# Designing a minibinder against a bacterial N-acetyltransferase domain

The target is a bacterial protein containing an N-acetyltransferase domain.

Target sequence: MQKTRKATIDDCSDLSVLFDEYRIFYHKESDVKSAETFLKERLQNKDSEIYVAELDGTLVGFVQLYPLFSSTRMKKYWLLNDLYVNENFRGKGFSKQLIEEAKNLCRETSACGMLLETGKNNEIGNQLYPNCGFELYDNVNFYEWSNMK

The site spans helical residues around D14, V17 and V32, strand residues from L55 to V60, and loop residues from N86 to K92. The binder, 94 residues long, lays its first helix across this surface.

Starting binder: SKEELRAAVRRFSYNLRVAALSYALFVKENPGNEEALKKRLRELSEELGKEFEKLFKEIGIDAEEFIEVFASGNPEKLAEFLKEFRRKYEAKRQ

Backbone model:
């Protein structure tokens, strides 16, 4: 049975493996223990909202959103930071279902919307997000100051 | 290390469930196509066997044994394999 739902702390054992796969997809080394610690902290501290896609009780995808604010609108925003579906289950609508959970979060929290960033050469994402109602916002500069050595 | 072994077992447990689900979905999408079903199950079995070969070797299981059990599509054989896997894993942790 296919469904999406909010993640809880009880999901972290399986979710950490799925998150580890996501990190490997982005060329990071496997580290399931650190993934579990990171996710538990996010959920325990309520630093993020995580939704999972589930098929017959097995997690096959997730989306993680971080809170933001729009100061000039005096409203909450959400950053759709992570979206991942296990490769064996892609092309079956799970990503769109997870994005719908993110939209519902915006509605439930009276947020004015959500933002995301993706690589310009991410062909799949750059088709998915407009088809889900996202608009490209490209008339600003983004600058980063790094505190990492 | 014991930490690396534990992580590998968690990854195997998850990926085994995902492979079984992926196959179940493929069966529903390809009813009656015995040749395609056998081919797909063999592919999934070999992918898991290769991915977790180091884990199997560490706990004393031949990866080919896993591949033949999973590729058989026999749930009783898989249950017997997983029971032995757990026993050997627990012995290795001591």
């Amino acid at each position: 049975m296919q469904k999406t739902r909010k993640a809880t702390i009880d999901d972290c054992s399986d979710l950490s493996v799925l998150f580890d796969e996501y990190r490997i997809f982005y060329h990071k080394e496997s580290d399931v223990k650190s993934a579990e610690t990171f996710l538990k902290e996010r959920l325990q501290n309520k630093d993020s909202e995580i939704y999972v896609a589930e098929l017959d009780g097995t997690l096959v995808g997730f989306v993680q959103l971080y809170p933001l604010f729009s100061s000039t609108r005096m409203k909450k925003y959400w950053l759709l930071n992570d979206l991942y579906v296990n490769e064996n289950f892609r092309g079956k609508g799970f990503s769109k279902q997870l994005i719908e959970e993110a939209k519902n979060l915006c509605r439930e929290t009276s947020a004015c919307g959500m933002l995301l960033e993706t690589g310009k050469n991410n062909e799949i994402g750059n088709q998915l997000y407009p088809n889900c109602g996202f608009e490209l916002y490209d008339n600003v500069n983004f600058y980063e100051w790094s505190n990492m050595k | 290390s014991k930490e690396e072994l534990r992580a590998a077992v968690r990854r195997f447990s998850y990926n085994l469930r995902v492979a079984a689900l992926s196959y179940a979905l493929f069966v529903k999408e390809n009813p009656g196509n015995e040749e395609a079903l056998k081919k797909r199950l063999r592919e999934l079995s070999e992918e898991l066997g290769k991915e977790f070969e180091k884990l199997f070797k560490e706990i004393g299981i031949d990866a080919e044994e896993f591949i033949e059990v999973f590729a058989s599509g026999n749930p009783e054989k898989l249950a017997e394999f997983l029971k032995e896997f757990r026993r050997k894993y627990e012995a290795k942790r001591q």

All structures, and every gain, loss or tie, are calculated rather than measured. Each variant is compared with the baseline, the best design so far. Substitutions are always in the binder.

## Helix 1 and the supporting helices

The first variant changes K to R at position 88, in helix 4, where lysine makes no lasting target contact. It is predicted to bind about as well, and the baseline stays. Arginine also remains clear of the target.

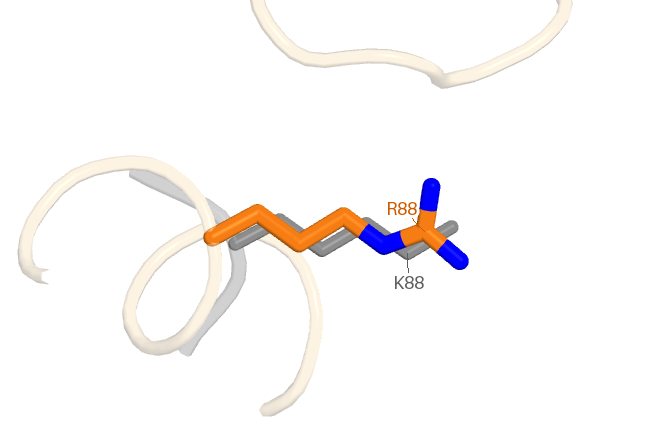
K to R at position 88, with no target residue near enough to draw; close-ups show old side chains in gray, new ones in orange and target residues in blue. Dashes in these pictures mark polar contacts in a single prediction; the description keeps to bonds found in a majority of the models.

Next come E to Y at position 3, R to L at 17 and L to V at 21. The originals form salt bridges with target K33 and D14 and pack against target L55, D56, T58 and F89, respectively. This variant is predicted to bind far worse. Both bridges disappear and valine reaches only L55 and F89; any of these losses could matter.

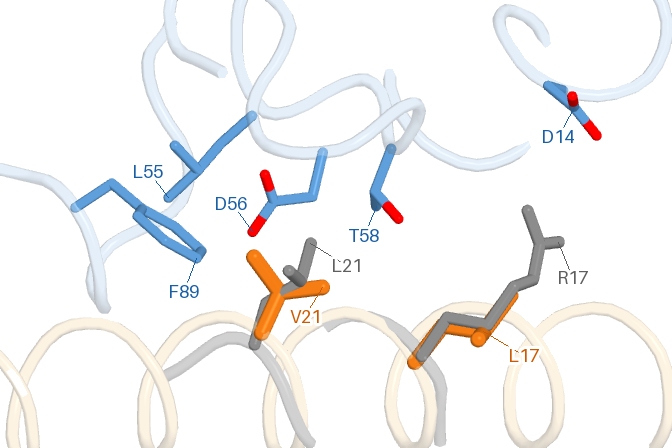
R to L at 17 and L to V at 21, near target D14, L55 and F89.

Another variant combines R to T at position 10, R to T at 17 and V to Q at 18. Binder R10 hydrogen-bonds to target S13 and S16 and pairs with E36, while R17 pairs with target D14 and V18 rests on target F89. Predicted binding is much weaker, with no reliable placement. Threonine may be too short for those polar partners.

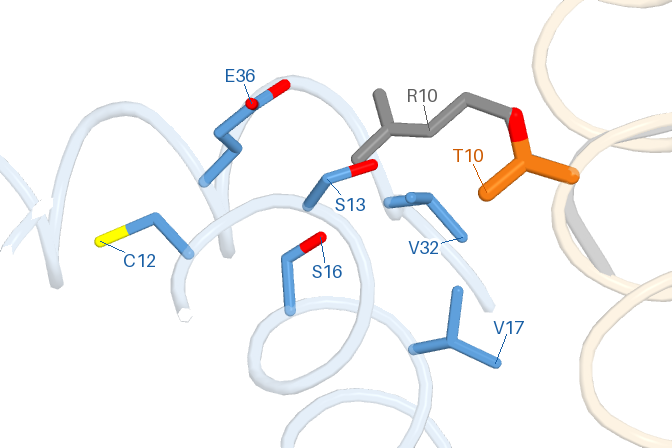
R to T at 10, overlaid on the baseline pose, near target S13, S16 and E36.

S to M at position 22 replaces a serine lying against target N88. Predicted binding hardly moves. Methionine adds target F89, but binder L25 and E29 lose target K92, perhaps cancelling the gain.

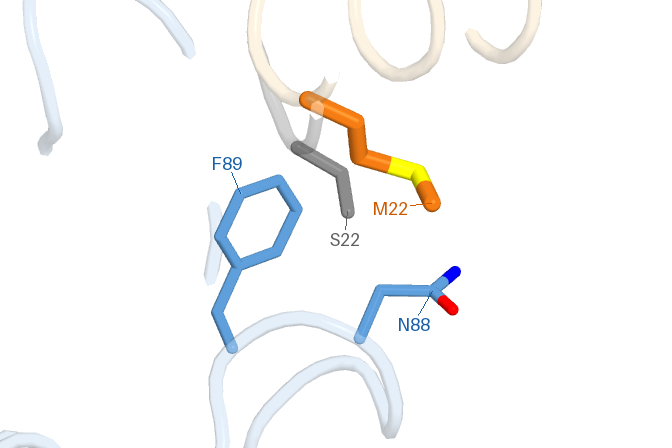
S to M at 22, beside target N88 and F89.

R to H at position 40, in helix 2, replaces an arginine that grazes target N88. The variant is predicted to bind equally well. Histidine makes no persistent contact, and there was probably little to lose.

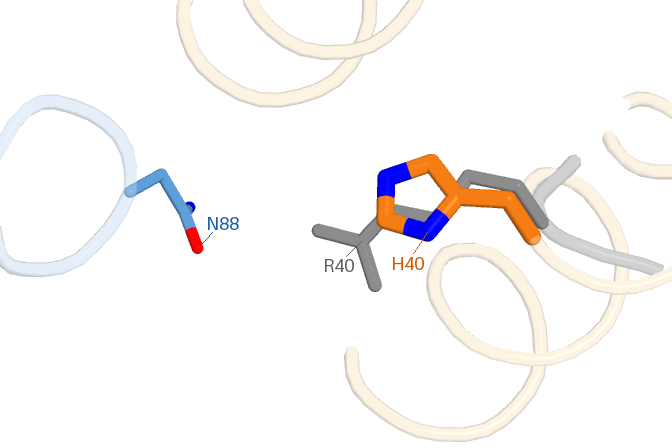
R to H at 40, near target N88.

## The middle of helix 1

Y to F at position 14 comes with R to E at 17 and E to M at 29. The tyrosine packs on target V17 and hydrogen-bonds to the target L59 backbone; the other two pair with target D14 and K92. The variant is predicted to bind far more weakly and has no dependable pose. Glutamate facing D14 could be repelled, though the hydroxyl and the K92 partner are also gone.

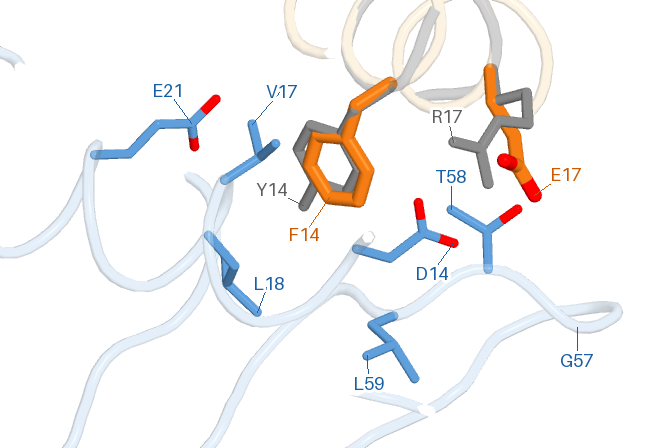
Y to F at 14 and R to E at 17, overlaid on the baseline pose, near target D14, V17 and L59.

Y to L at position 14 alters only that tyrosine, with its contacts to target V17 and L59. It is predicted to bind worse. Leucine packs on target D14, V17 and L18 without the backbone hydrogen bond, though these contacts do not settle why it fits less well.

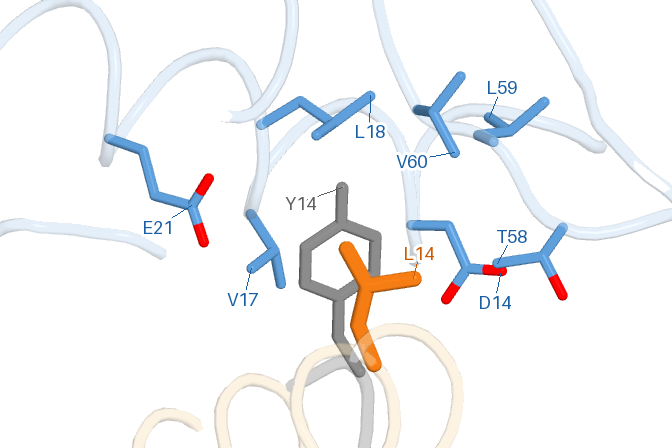
Y to L at 14, among target D14, V17, L18 and L59.

The next variant has E to Q at position 3, V to M at 18 and L to W at 21. The glutamate pairs with target K33, and both hydrophobic residues touch target F89. It is predicted to bind much worse, and its position is uncertain. Two larger side chains may crowd the F89 patch.

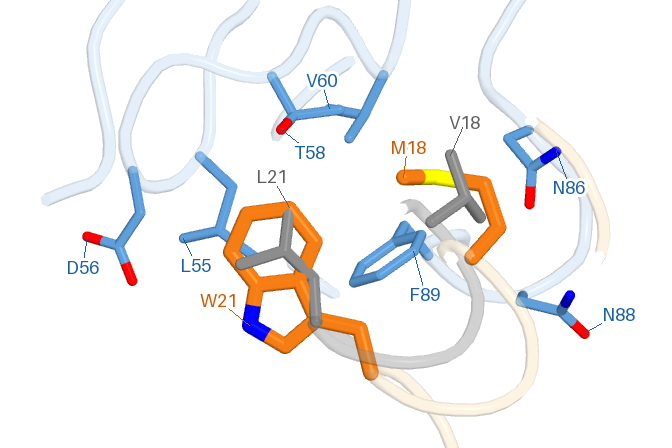
V to M at 18 and L to W at 21, near target L55, T58 and F89.

## Around target S13, V32 and F89

R to Q at position 10 replaces the arginine linking target S13, S16 and E36. This variant is predicted to bind more tightly and becomes the baseline. Glutamine keeps the hydrogen bonds to S16 and the S13 backbone and packs on target V17, although the salt bridge goes and binder S22 leaves target N88. A shorter, neutral amide may sit more comfortably beside the hydrophobic valine.

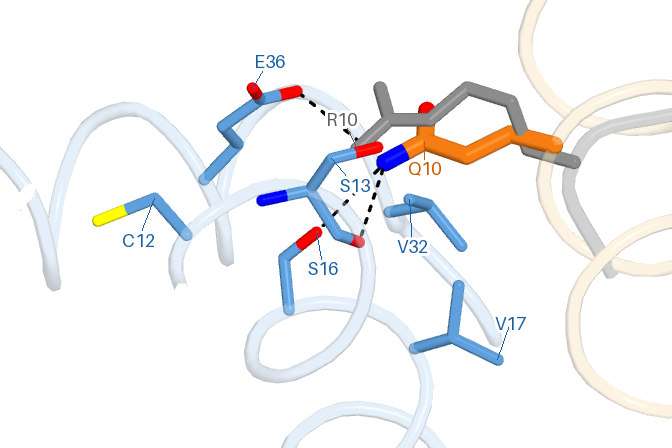
R to Q at 10, near target S13, S16, V17 and E36.

R to K at position 17, V to L at 18 and L to A at 21 alter the partner of target D14 and two residues on target F89. The combination is predicted to bind better, and all three carry forward. Lysine keeps the bridge, leucine adds target N86, and alanine retains target T58 and F89, while binder L25 gains target L55. Shifting bulk from 21 to 18 may seat the helix better, but no substitution is isolated.

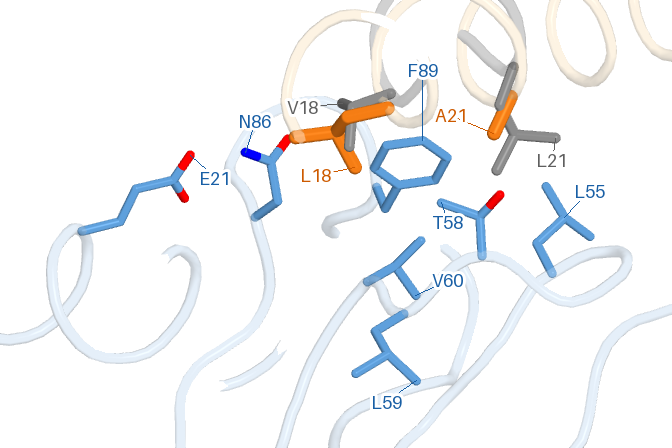
V to L at 18 and L to A at 21, near target T58, N86 and F89.

A to I at position 7 joins R to H at 11 and R to Y at 40. The alanine brushes target V32, R11 packs on target V17 and V32, and R40 skims target N88. Predicted binding is level, so the baseline stands. Isoleucine gains packing on target V32 and K33, possibly offset because histidine keeps only V17 and binder Q10 loses S16, V17 and V32.

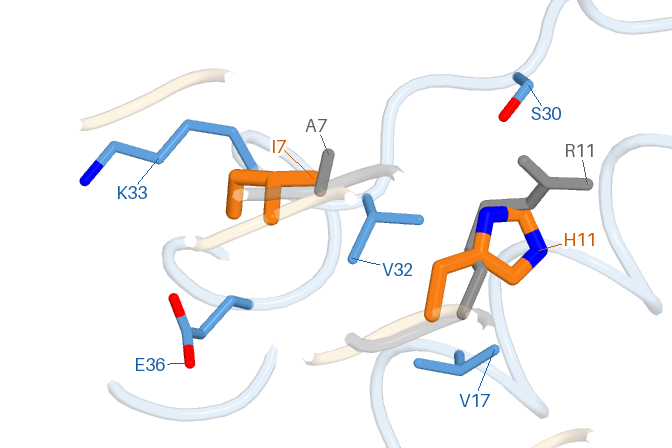
A to I at 7 and R to H at 11, near target V17, V32 and K33.

Q to Y at position 10, R to Y at 11 and S to Y at 22 follow. Here the glutamine hydrogen-bonds to target S13, S16 and E36, the arginine lies on target V17 and V32, and the serine touches target F89. The variant is predicted to bind more weakly. Binder Y10 and Y11 hydrogen-bond to target E36 and D20, respectively, but the bonds to both serines vanish, and added packing apparently cannot compensate.

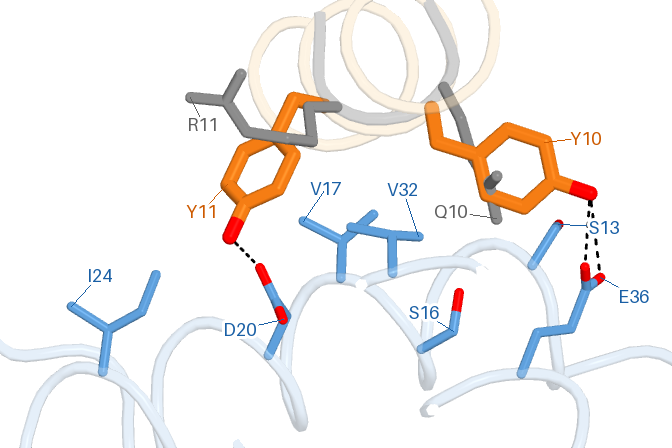
Q to Y at 10 and R to Y at 11, near target S13, S16, D20 and E36.

A to T at position 7, R to K at 11 and S to A at 22 revisit the light touch on target V32, the packing on V17 and V32, and the contact with F89. This variant is predicted to bind better and takes over as the baseline. Threonine packs on V32, lysine hydrogen-bonds to target S30, and alanine meets target N88 and F89. Binder L18 also reaches target V60, and R40 hydrogen-bonds to N88. Several small adjustments may add up.

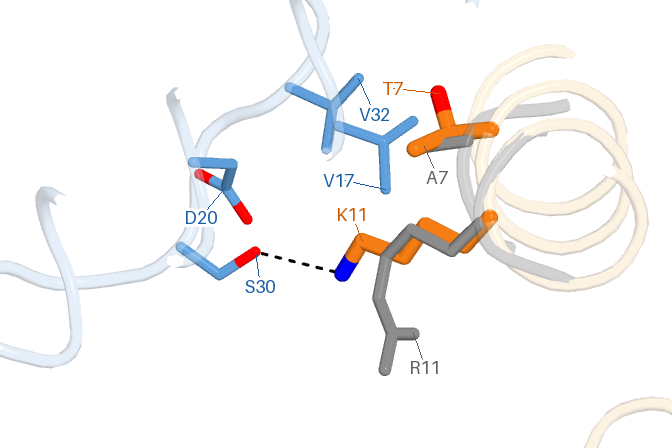
A to T at 7 and R to K at 11, near target S30 and V32.

## Along the binding face

S to G at position 1 and E to A at 80, both without stable target contacts, accompany Y to V at 14, where tyrosine touches target D14, V17, L18 and L59. The variant is predicted to bind about the same and is not kept. Valine retains D14 and V17, while binder K11 gains a bridge to target D20 and binder L18 reaches target T58. The L59 hydrogen bond therefore seems dispensable in this setting.

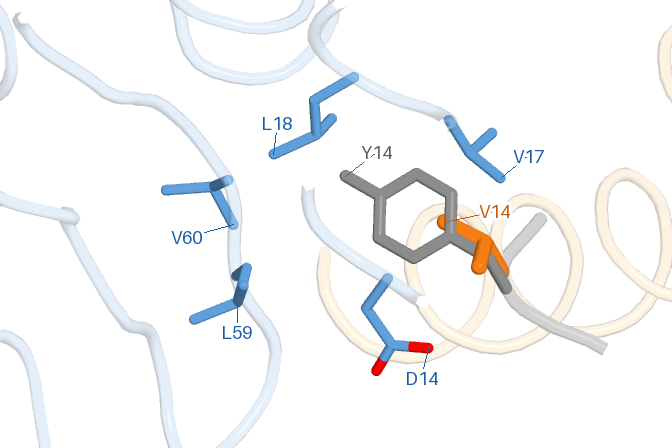
Y to V at 14, among target D14, V17, L18 and L59.

E to Y at position 3, K to Y at 17 and R to N at 40 replace the partners of target K33, D14 and N88. Predicted binding falls sharply. Binder Y3 hydrogen-bonds to K33, but the D14 bridge and N88 bond are lost. The missing charge at 17 is a plausible contributor.

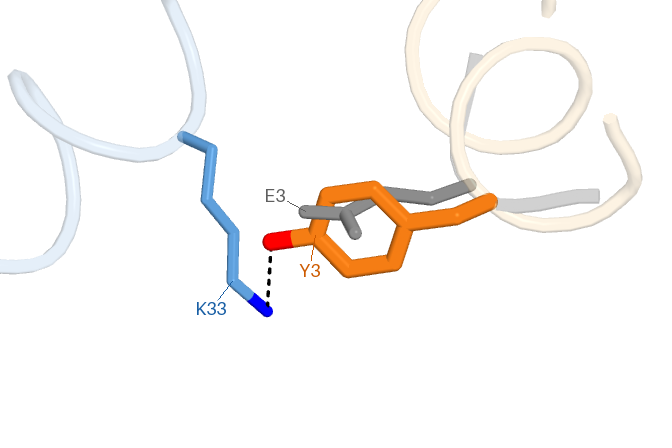
E to Y at 3, beside target K33.

Y to F at position 14, L to W at 18 and A to F at 21 change the residue bonded to target L59 and two that contact target F89. The variant is predicted to bind far worse, with no trustworthy pose. Large rings at 18 and 21 may hold the helix off the surface.

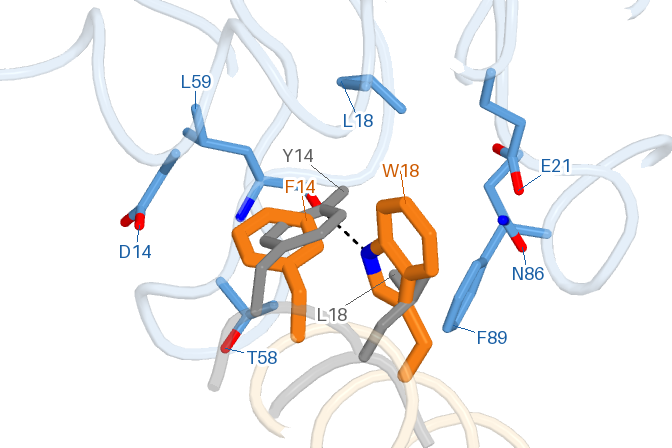
Y to F at 14 and L to W at 18, near target L59, N86 and F89.

E to Y at position 3, N to I at 15 and K to H at 17 replace residues that lie on target K33, graze target V17 and pair with target D14. This variant is predicted to bind much more weakly and cannot be placed reliably. Mostly neutral histidine is probably a poor partner for D14, although the other substitutions may contribute.

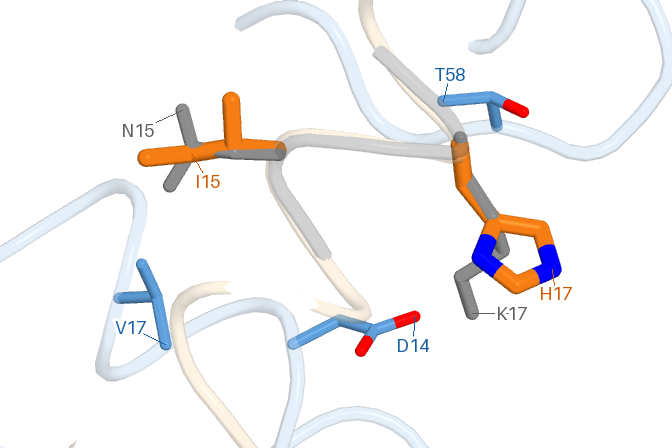
N to I at 15 and K to H at 17, overlaid on the baseline pose, near target D14, V17 and T58.

E to D at positions 3 and 29 shortens the partners of target K33 and K92, while Q to V at 10 replaces the amide bonded to target S13, S16 and E36. The variant is predicted to bind worse. Both aspartates form salt bridges, but valine only brushes target S13 and V17, and binder K11 loses target S30. The lost hydrogen bonds are the likeliest cause.

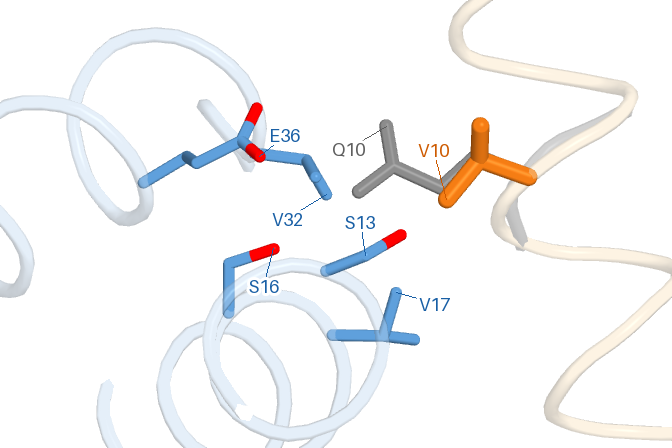
Q to V at 10, near target S13, S16 and E36.

## What the target wants

The best design carries T7, Q10, K11, K17, L18, A21 and A22. It is predicted to bind far better than the start, with a confidently modelled interface.

Final binder: SKEELRTAVQKFSYNLKLAAAAYALFVKENPGNEEALKKRLRELSEELGKEFEKLFKEIGIDAEEFIEVFASGNPEKLAEFLKEFRRKYEAKRQ

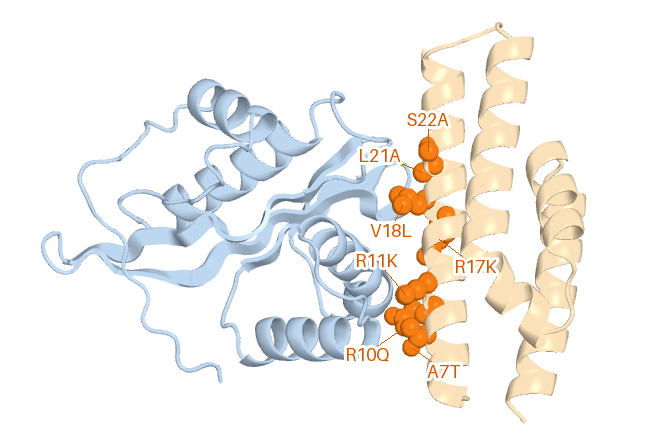
The final complex, with the target pale blue, the binder pale orange and side chains that differ from the start as orange spheres.

The predictions favor glutamine at binder position 10, hydrogen-bonding to target S13, S16 and E36, and a positive charge at 17, facing target D14. Every variant lacking that charge is predicted to bind far worse, though each has other substitutions too. At 14, tyrosine fares better than leucine, while valine is tolerated in one combination.

Around target F89, the favored arrangement is leucine at 18 with alanines at 21 and 22. Binder T7 and K11 cover target V32, and E3 and E29 meet target K33 and K92. The predictions argue against combinations that put large rings at 18 or 21, remove the charge at 17, or give up the serine hydrogen bonds at 10.